Substitutions in an antibody Fv designed against Venturia Gb

The binder covers a surface of Gb, from Venturia, formed by two helical stretches and their adjoining loops. The patch combines two phenylalanines and a tyrosine with glutamines, lysines and aspartates.

Target sequence, possibly one domain of the protein: MSIQEKYDDAYKNAKNLKGGDQQDQLDFYGWAKVASGADFAEAKRPGGFDFQGKYKYGAWEKVVMAGLSKERAQEEYVKRFEELKNKHGLKA

Starting Fv: VH: QVQLQQPGTELVKPGASVKLSCKASGYTFTDYYMHWVKQRPGQGLEWIGHIDPENGETNYNEKFKRMATLTVDKSSSTAYMQLSSLTSEDSAVYYCARDKPDLEELDDYWGQGTSVTVSS VL: EIQMTQTTSSLSASLGDRVTISCRASQDLEFFLNWYQQKPDGTVKLLIYYTTKLQSGVPSRFSGSGSGTDYSLTISNLEQEDIATYFCQQFYTSPYTFGGGTKLEIK

The two are predicted to dock like this:
């Protein structure tokens, strides 16, 4: 399977993971934004009281600042998905 | 040393208004949001709202929006909450609490609370 | 608005015990949950933020866990100073609602 096909499968099934923590969720978010080709320059900076938005914006920014390409973000997403799937399983 | 100084008690008549103060010291006042929280005797905590002291932007729990107004005075490092049209259900302890909306570290501190009694 | 439920309102335990306090949300919080301690004198402080992160100065015997709608605070090796009421609070969306609290007593 191509990396794009593996990524699409992982993205579709990530909601079915039985485990993972808050850092995993933020990492998935940041990688997915870059993996989808979203343009960080067009990102809306969250308002002062949007705590959820601030965490998510920071997660996206982290991946962009690390210089990850679209393909590399897909690879990181798939790697973490497979690790969590092997560790915790998927829902039936 | 971080301090949030609140008056201990306020006695208020039904239908009147009160302006509660929260004087901050020991840190940069404008770097932290200021939250206000209500606790009725023997009950849980209710979030009233918060204010960004840097620019005065506010966010309110809709339940309190018509009776609570949050302001700050940067020059005295003091946050205020005005409560209007008070009833006996507004008798409670009101806390101010700062926090920093930063992903690196949440740094939180609570005042000792002001006990407001609404009595005819 | 998100409802926060702490079904156990009072909990009795012995010194040295491991105690777990539960908190349930009416919807997925995506880990945006804090825990607070209120001492009998009314003093409130943050213990845990963002589900698992320990506030500076809080003893490591406090820990948080959970995901989705179900979250827990665990106190290992219970000490006398841990007598307090414990509240969860969600920070997922405004209004940032609290649970009803769990009062911890030493038997």
């Amino acid at each position: 399977m191509s990396i794009q096909e593996k990524y699409d499968d992982a993205y579709k099934n990530a909601k079915n993971l039985k485990g993972g923590d808050q850092q995993d969720q933020l990492d998935f978010y940041g990688w997915a934004k870059v993996a989808s080709g979203a343009d960080f320059a067009e990102a809306k900076r969250p308002g002062g009281f949007d705590f959820q938005g601030k965490y998510k914006y920071g997660a996206w920014e982290k991946v962009v600042m690390a210089g990850l390409s679209k393909e590399r973000a897909q690879e990181e997403y798939v790697k973490r998905f497979e690790e969590l799937k092997n560790k915790h399983g998927l829902k039936a | 040393q971080v301090q949030l100084q609140q008056p201990g008690t306020e006695l208020v008549k039904p239908g009147a208004s009160v302006k509660l103060s929260c004087k901050a010291s020991g840190y940069t006042f404008t770097d932290y949001y200021m939250h206000w929280v209500k606790q009725r005797p023997g009950q849980g905590l209710e979030w009233i709202g918060h204010i960004d002291p840097e620019n005065g932007e506010t966010n309110y729990n809709e339940k309190f929006k018509r009776m609570a107004t949050l302001t700050v005075d940067k020059s005295s490092s003091t946050a205020y909450m005005q409560l209007s049209s008070l009833t006996s259900e507004d008798s409670a302890v009101y806390y101010c609490a700062r926090d920093k909306p930063d992903l690196e570290e949440l740094d939180d501190y609570w005042g000792q609370g002001t006990s407001v009694t609404v009595s005819s | 608005e998100i409802q926060m439920t702490q079904t156990t309102s009072s909990l009795s335990a012995s010194l040295g015990d491991r105690v777990t306090i539960s908190c349930r949300a009416s919807q997925d919080l995506e880990f945006f949950l804090n825990w607070y301690q209120q001492k009998p004198d009314g003093t409130v402080k943050l213990l845990i933020y963002y589900t698992t992160k320990l506030q500076s100065g809080v003893p490591s015997r406090f820990s948080g866990s959970g995901s989705g709608t179900d979250y827990s605070l665990t106190i290992s090796n219970l000490e006398q100073e841990d007598i307090a009421t414990y509240f969860c609070q969600q920070f997922y969306t405004s209004p940032y609602t609290f649970g009803g609290g769990t009062k911890l007593e030493i038997k």

All structures and binding outcomes here are computed, and none has been checked by experiment. Numbering is sequential along each chain and follows no antibody scheme. Binder residues are marked VH or VL, and unmarked residues belong to the target. Each variant is compared with the parent sequence, the best design up to that point.

VH D99L + VL F32G changes an aspartate with no stable target contact and a phenylalanine lying against Q52 and Y55. Once these substitutions are made, the binder is predicted to grip far more loosely than the parent sequence. No reliable binding mode emerges. Losing the aromatic ring is a plausible cause, although the two effects cannot be separated.

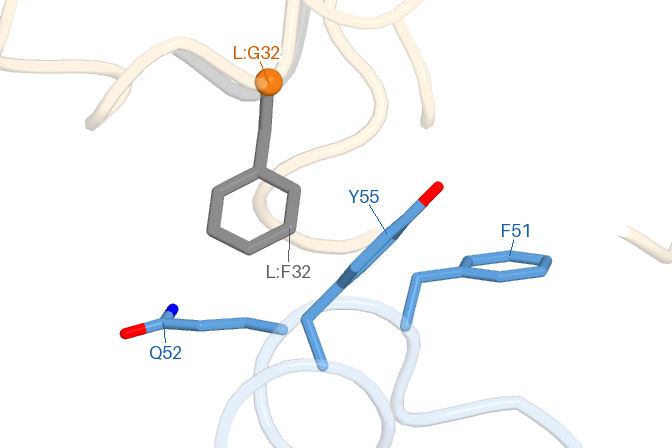
VL F32G is overlaid on the parent pose near target F51, Q52 and Y55, with the old side chain gray, the new residue orange and target residues blue. These views use one predicted model apiece and draw its polar contacts as dashes; some don't hold up in repeat predictions, and the text doesn't count them.

VH D52R + VH N59I alters two neighbors of F49, which the aspartate grazes and the asparagine rests against. The pair leaves predicted binding about equally good and is not kept. Both new side chains contact F49, suggesting that extra contact with this ring is not sufficient for a gain.

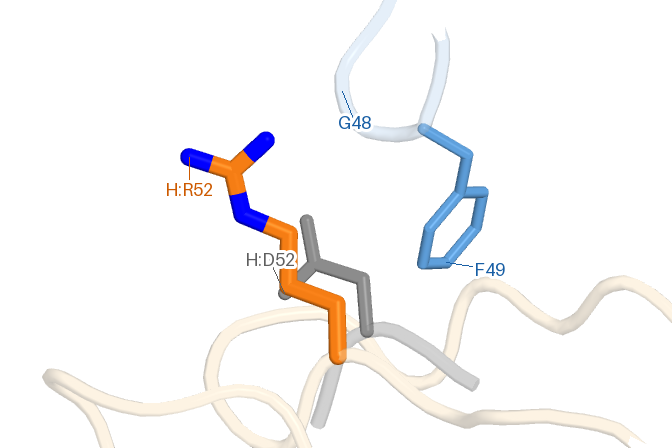
VH D52R is shown with target G48 and F49.

VH D99Q + VH L103V replaces the noncontacting CDR-H3 aspartate and a leucine touching Y55. The computed effect is strongly favorable, and the variant becomes the parent sequence. VH Q99 meets F49, while VH V103 contacts F51, K54 and Y55 and forms a backbone hydrogen bond with Y55. VH H35 and VH P101 also reach F49, and VH L106 reaches F51, although VH Y33 loses its hydrogen bonds and its F51 contact. The neutral glutamine and compact valine may together let the loop settle closer to the target's rings.

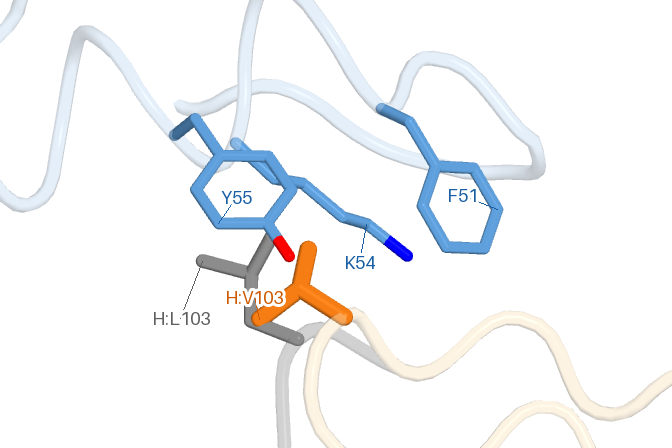
VH L103V is shown with target F51, K54 and Y55, with the old binder overlaid on the new pose.

VH L106I + VL F91V changes two residues that both touch F51. This binder is expected to bind far less avidly than the parent sequence, and it cannot be placed confidently on the target. The β-branched replacements may fit poorly around F51.

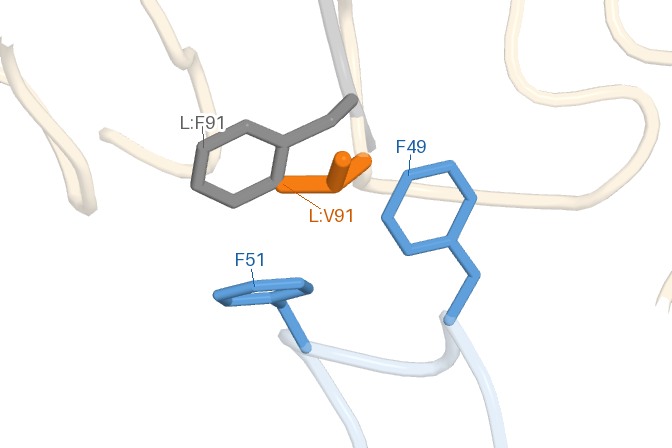
VL F91V is shown with target F49 and F51.

VH P101H + VL T52N replaces a proline that contacts F49 and has a backbone hydrogen bond to K54, and a threonine hydrogen-bonded to Q22. With both made, the modelled grip is looser than that of the parent sequence. Those bonds survive, but VH H101 does not contact F49, and hydrogen bonds from VL K53 to Y55 and VL Y92 to Q52 disappear. A polar imidazole may suit this hydrophobic spot poorly.

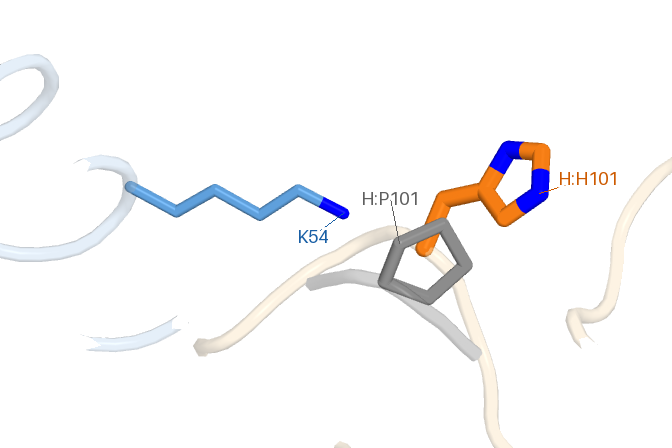
VH P101H is shown with target K54, with the old binder overlaid on the new pose.

VH Y33F + VH V103L removes the hydroxyl from a tyrosine lying on G48 and F49, and restores leucine where valine touches F51, K54 and Y55. The result is a weaker predicted binder. VH F33 gains F51 while VH L103 loses it, and F49 trades VH H35, VH Q99 and VH P101 for CDR-H2 partners. This resembles the starting arrangement, suggesting that the longer leucine may hinder the closer fit.

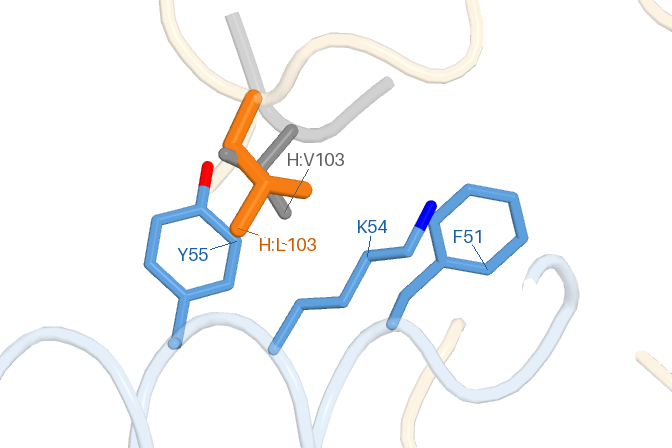
VH V103L is shown with target F51, K54 and Y55.

VL E30Y + VL Y50D replaces a glutamate that touches Q25 and forms a salt bridge with K56, and a tyrosine that lies against Q22 and Y55 with a backbone hydrogen bond to Q22. The predicted effect is strongly unfavorable, with no dependable model of the complex. Tyrosine cannot form the salt bridge and aspartate lacks an aromatic face, so either could be responsible.

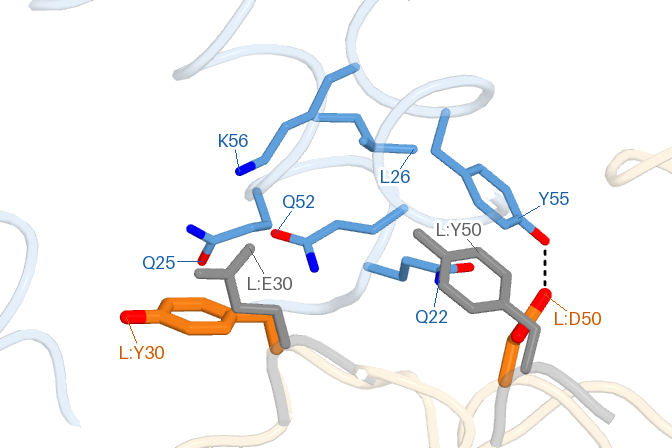
VL Y50D and VL E30Y are shown with target Q22, Q25, L26, Q52, Y55 and K56.

VH Y33S + VL F32Y changes the tyrosine over G48 and F49 and the phenylalanine against F51, Q52 and Y55. The variant is expected to bind much less avidly than the parent sequence. VL Y32 retains those partners, but VH S33 touches only F49, which in turn loses VH H35 and VH Q99. Removing the VH ring may leave the target loop poorly supported, though the added VL hydroxyl could also contribute.

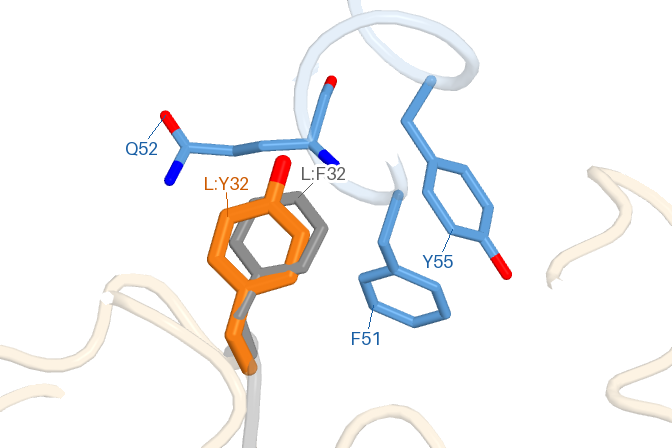
VL F32Y is shown with target F51, Q52 and Y55.

VH H50W + VL F91L replaces a histidine on F49 and a phenylalanine on F51. Once these are made, the binder is predicted to grip more tightly, and both are carried forward. VH W50 spans G48 and F49, VL L91 contacts F49, and VL Y96 gains a hydrogen bond to the F49 backbone. The broad indole and smaller, still hydrophobic leucine may jointly enclose F49 better.

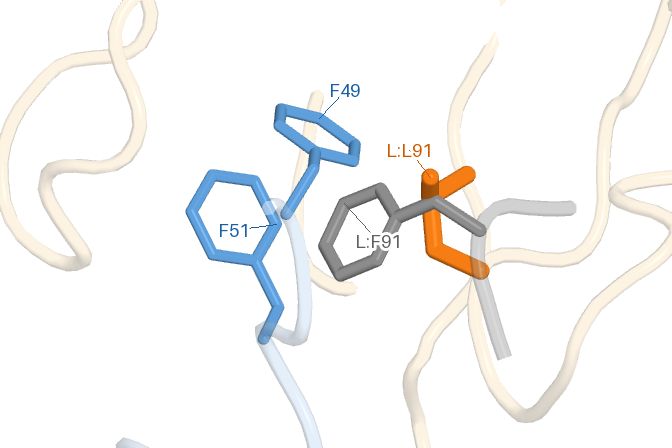
VL F91L is shown with target F49 and F51.

VL E30Y + VL Y96L changes the glutamate that contacts Q25 and K56, and the tyrosine that touches F49 and bonds to its backbone. The pair leaves a far weaker predicted binder with no well-defined placement. Loss of the salt bridge and hydrogen bond is a likely reason. Both variants containing VL E30Y fare badly, but neither isolates it.

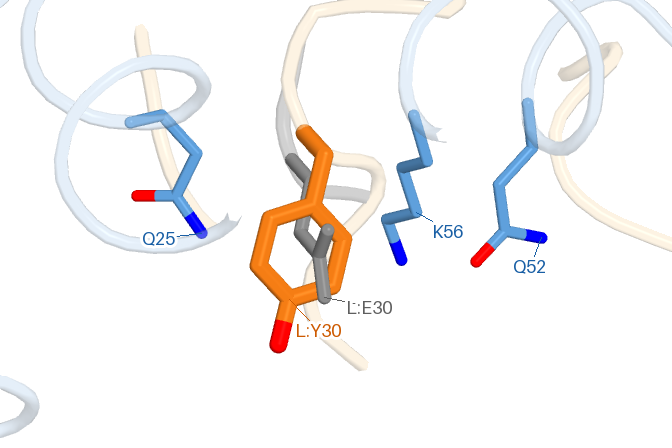
VL E30Y is overlaid on the parent pose near target Q25, Q52 and K56.

VL T51K + VL Y92V replaces a threonine that only brushes Q22 and a tyrosine that lies on Q52 and makes a backbone hydrogen bond with it. The computed effect is strongly unfavorable. VL K51 finds no stable partner, VL V92 touches Q52 without the bond, and VL Y50 loses its bond to Q22. The light chain may sit less well on the glutamines.

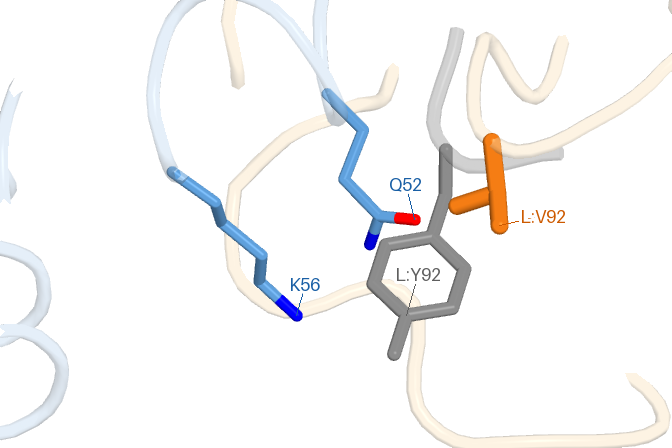
VL Y92V is shown with target Q52 and K56.

VH P101M + VL L33F changes the proline on F49 and a leucine without lasting target contact. This binder is expected to bind more avidly and becomes the parent sequence. VH M101 extends across F49, D50, F51 and K54, whereas VL F33 still makes no stable contact. The flexible, nonpolar methionine plausibly fills space along the target loop, but an indirect contribution from VL F33 remains possible.

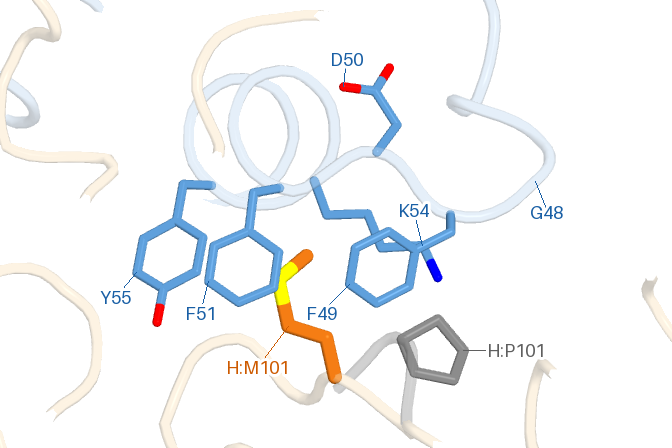
VH P101M is shown with target G48, F49, D50, F51, K54 and Y55.

VH V103G + VL F31Y replaces the valine that contacts Y55, including by a backbone hydrogen bond, and a phenylalanine over D21, Q22 and Q25. With these in place, the modelled grip is looser than that of the parent sequence. VL Y31 keeps the same partners, but VH G103 disengages from Y55. The missing side chain and greater loop flexibility may explain the decline.

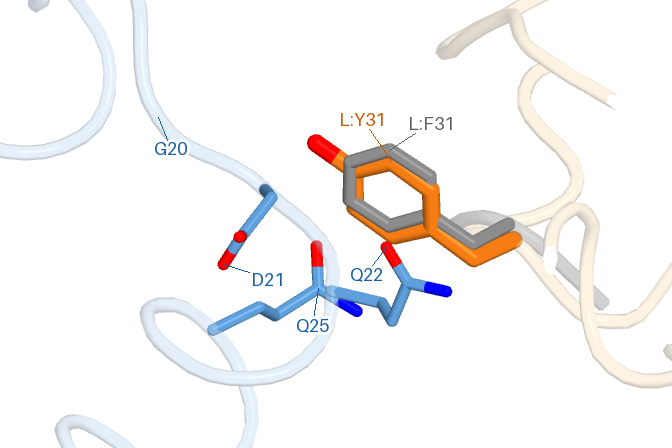
VL F31Y is shown with target G20, D21, Q22 and Q25.

VH H35D + VL T51N changes a histidine against F49 and the threonine at the edge of Q22. It leaves a much weaker predicted binder in a shifted pose. VH D35 contacts G48 and F49, VH Y33 moves from F49 toward P46 and G47, and VH M101 loses F51. A carboxylate is probably costly to bury beside F49.

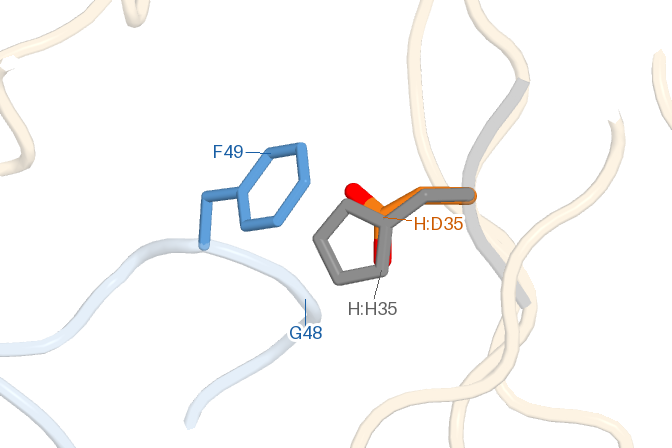
VH H35D is shown with target G48 and F49, with the old binder overlaid on the new pose.

VH W50H + VL Y96F reverts the tryptophan covering G48 and F49 and removes the hydroxyl from the tyrosine bonded to the F49 backbone. The predicted effect is unfavorable. Both new residues touch F49, but the tryptophan's G48 contact and the hydrogen bond are gone, and either loss could matter.

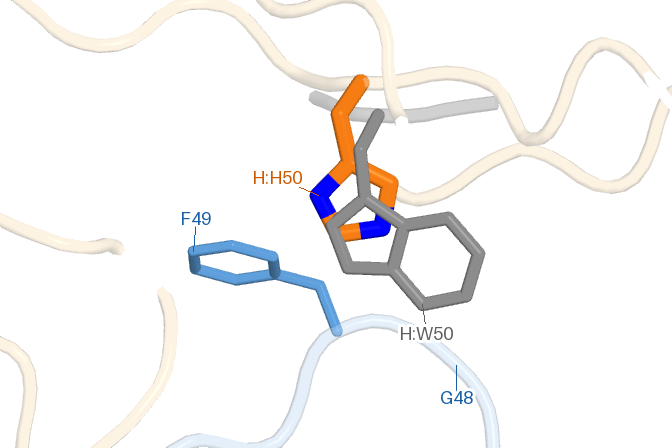
VH W50H is shown with target G48 and F49.

The best design overall carries VH H50W + VH D99Q + VH P101M + VH L103V + VL L33F + VL F91L. Its interface is modelled with confidence, and it is predicted to bind far better than the starting Fv.

Final sequence: VH: QVQLQQPGTELVKPGASVKLSCKASGYTFTDYYMHWVKQRPGQGLEWIGWIDPENGETNYNEKFKRMATLTVDKSSSTAYMQLSSLTSEDSAVYYCARQKMDVEELDDYWGQGTSVTVSS VL: EIQMTQTTSSLSASLGDRVTISCRASQDLEFFFNWYQQKPDGTVKLLIYYTTKLQSGVPSRFSGSGSGTDYSLTISNLEQEDIATYFCQQLYTSPYTFGGGTKLEIK

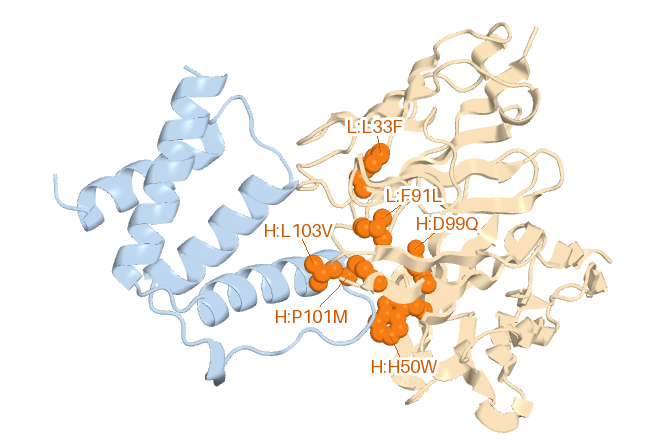
The final complex is shown with the target pale blue, the binder pale orange and side chains that differ from the start as orange spheres.

Because all substitutions come in pairs, preferences at single positions are inferences. The predictions favor an uncharged, largely hydrophobic enclosure for target F49 and F51. It uses rings at VH Y33, VH H35 and VH W50, a neutral amide at VH Q99, and flexible nonpolar side chains at VH M101, VH L106 and VL L91, with VL Y96 supplying a hydroxyl to the F49 backbone. Target Y55 is best served by the compact VH V103 and the rings of VL F32 and VL Y50. Along the polar edge, the predictions favor aromatic residues at VL 31 and VL 92 against the glutamines, and an acid at VL 30 facing K56. They disfavor variants that trim contacting rings to glycine, serine, valine or aspartate, put glycine or leucine at VH 103, place an acid at VH 35, or give up the K56 salt bridge or the hydrogen bond to the F49 backbone.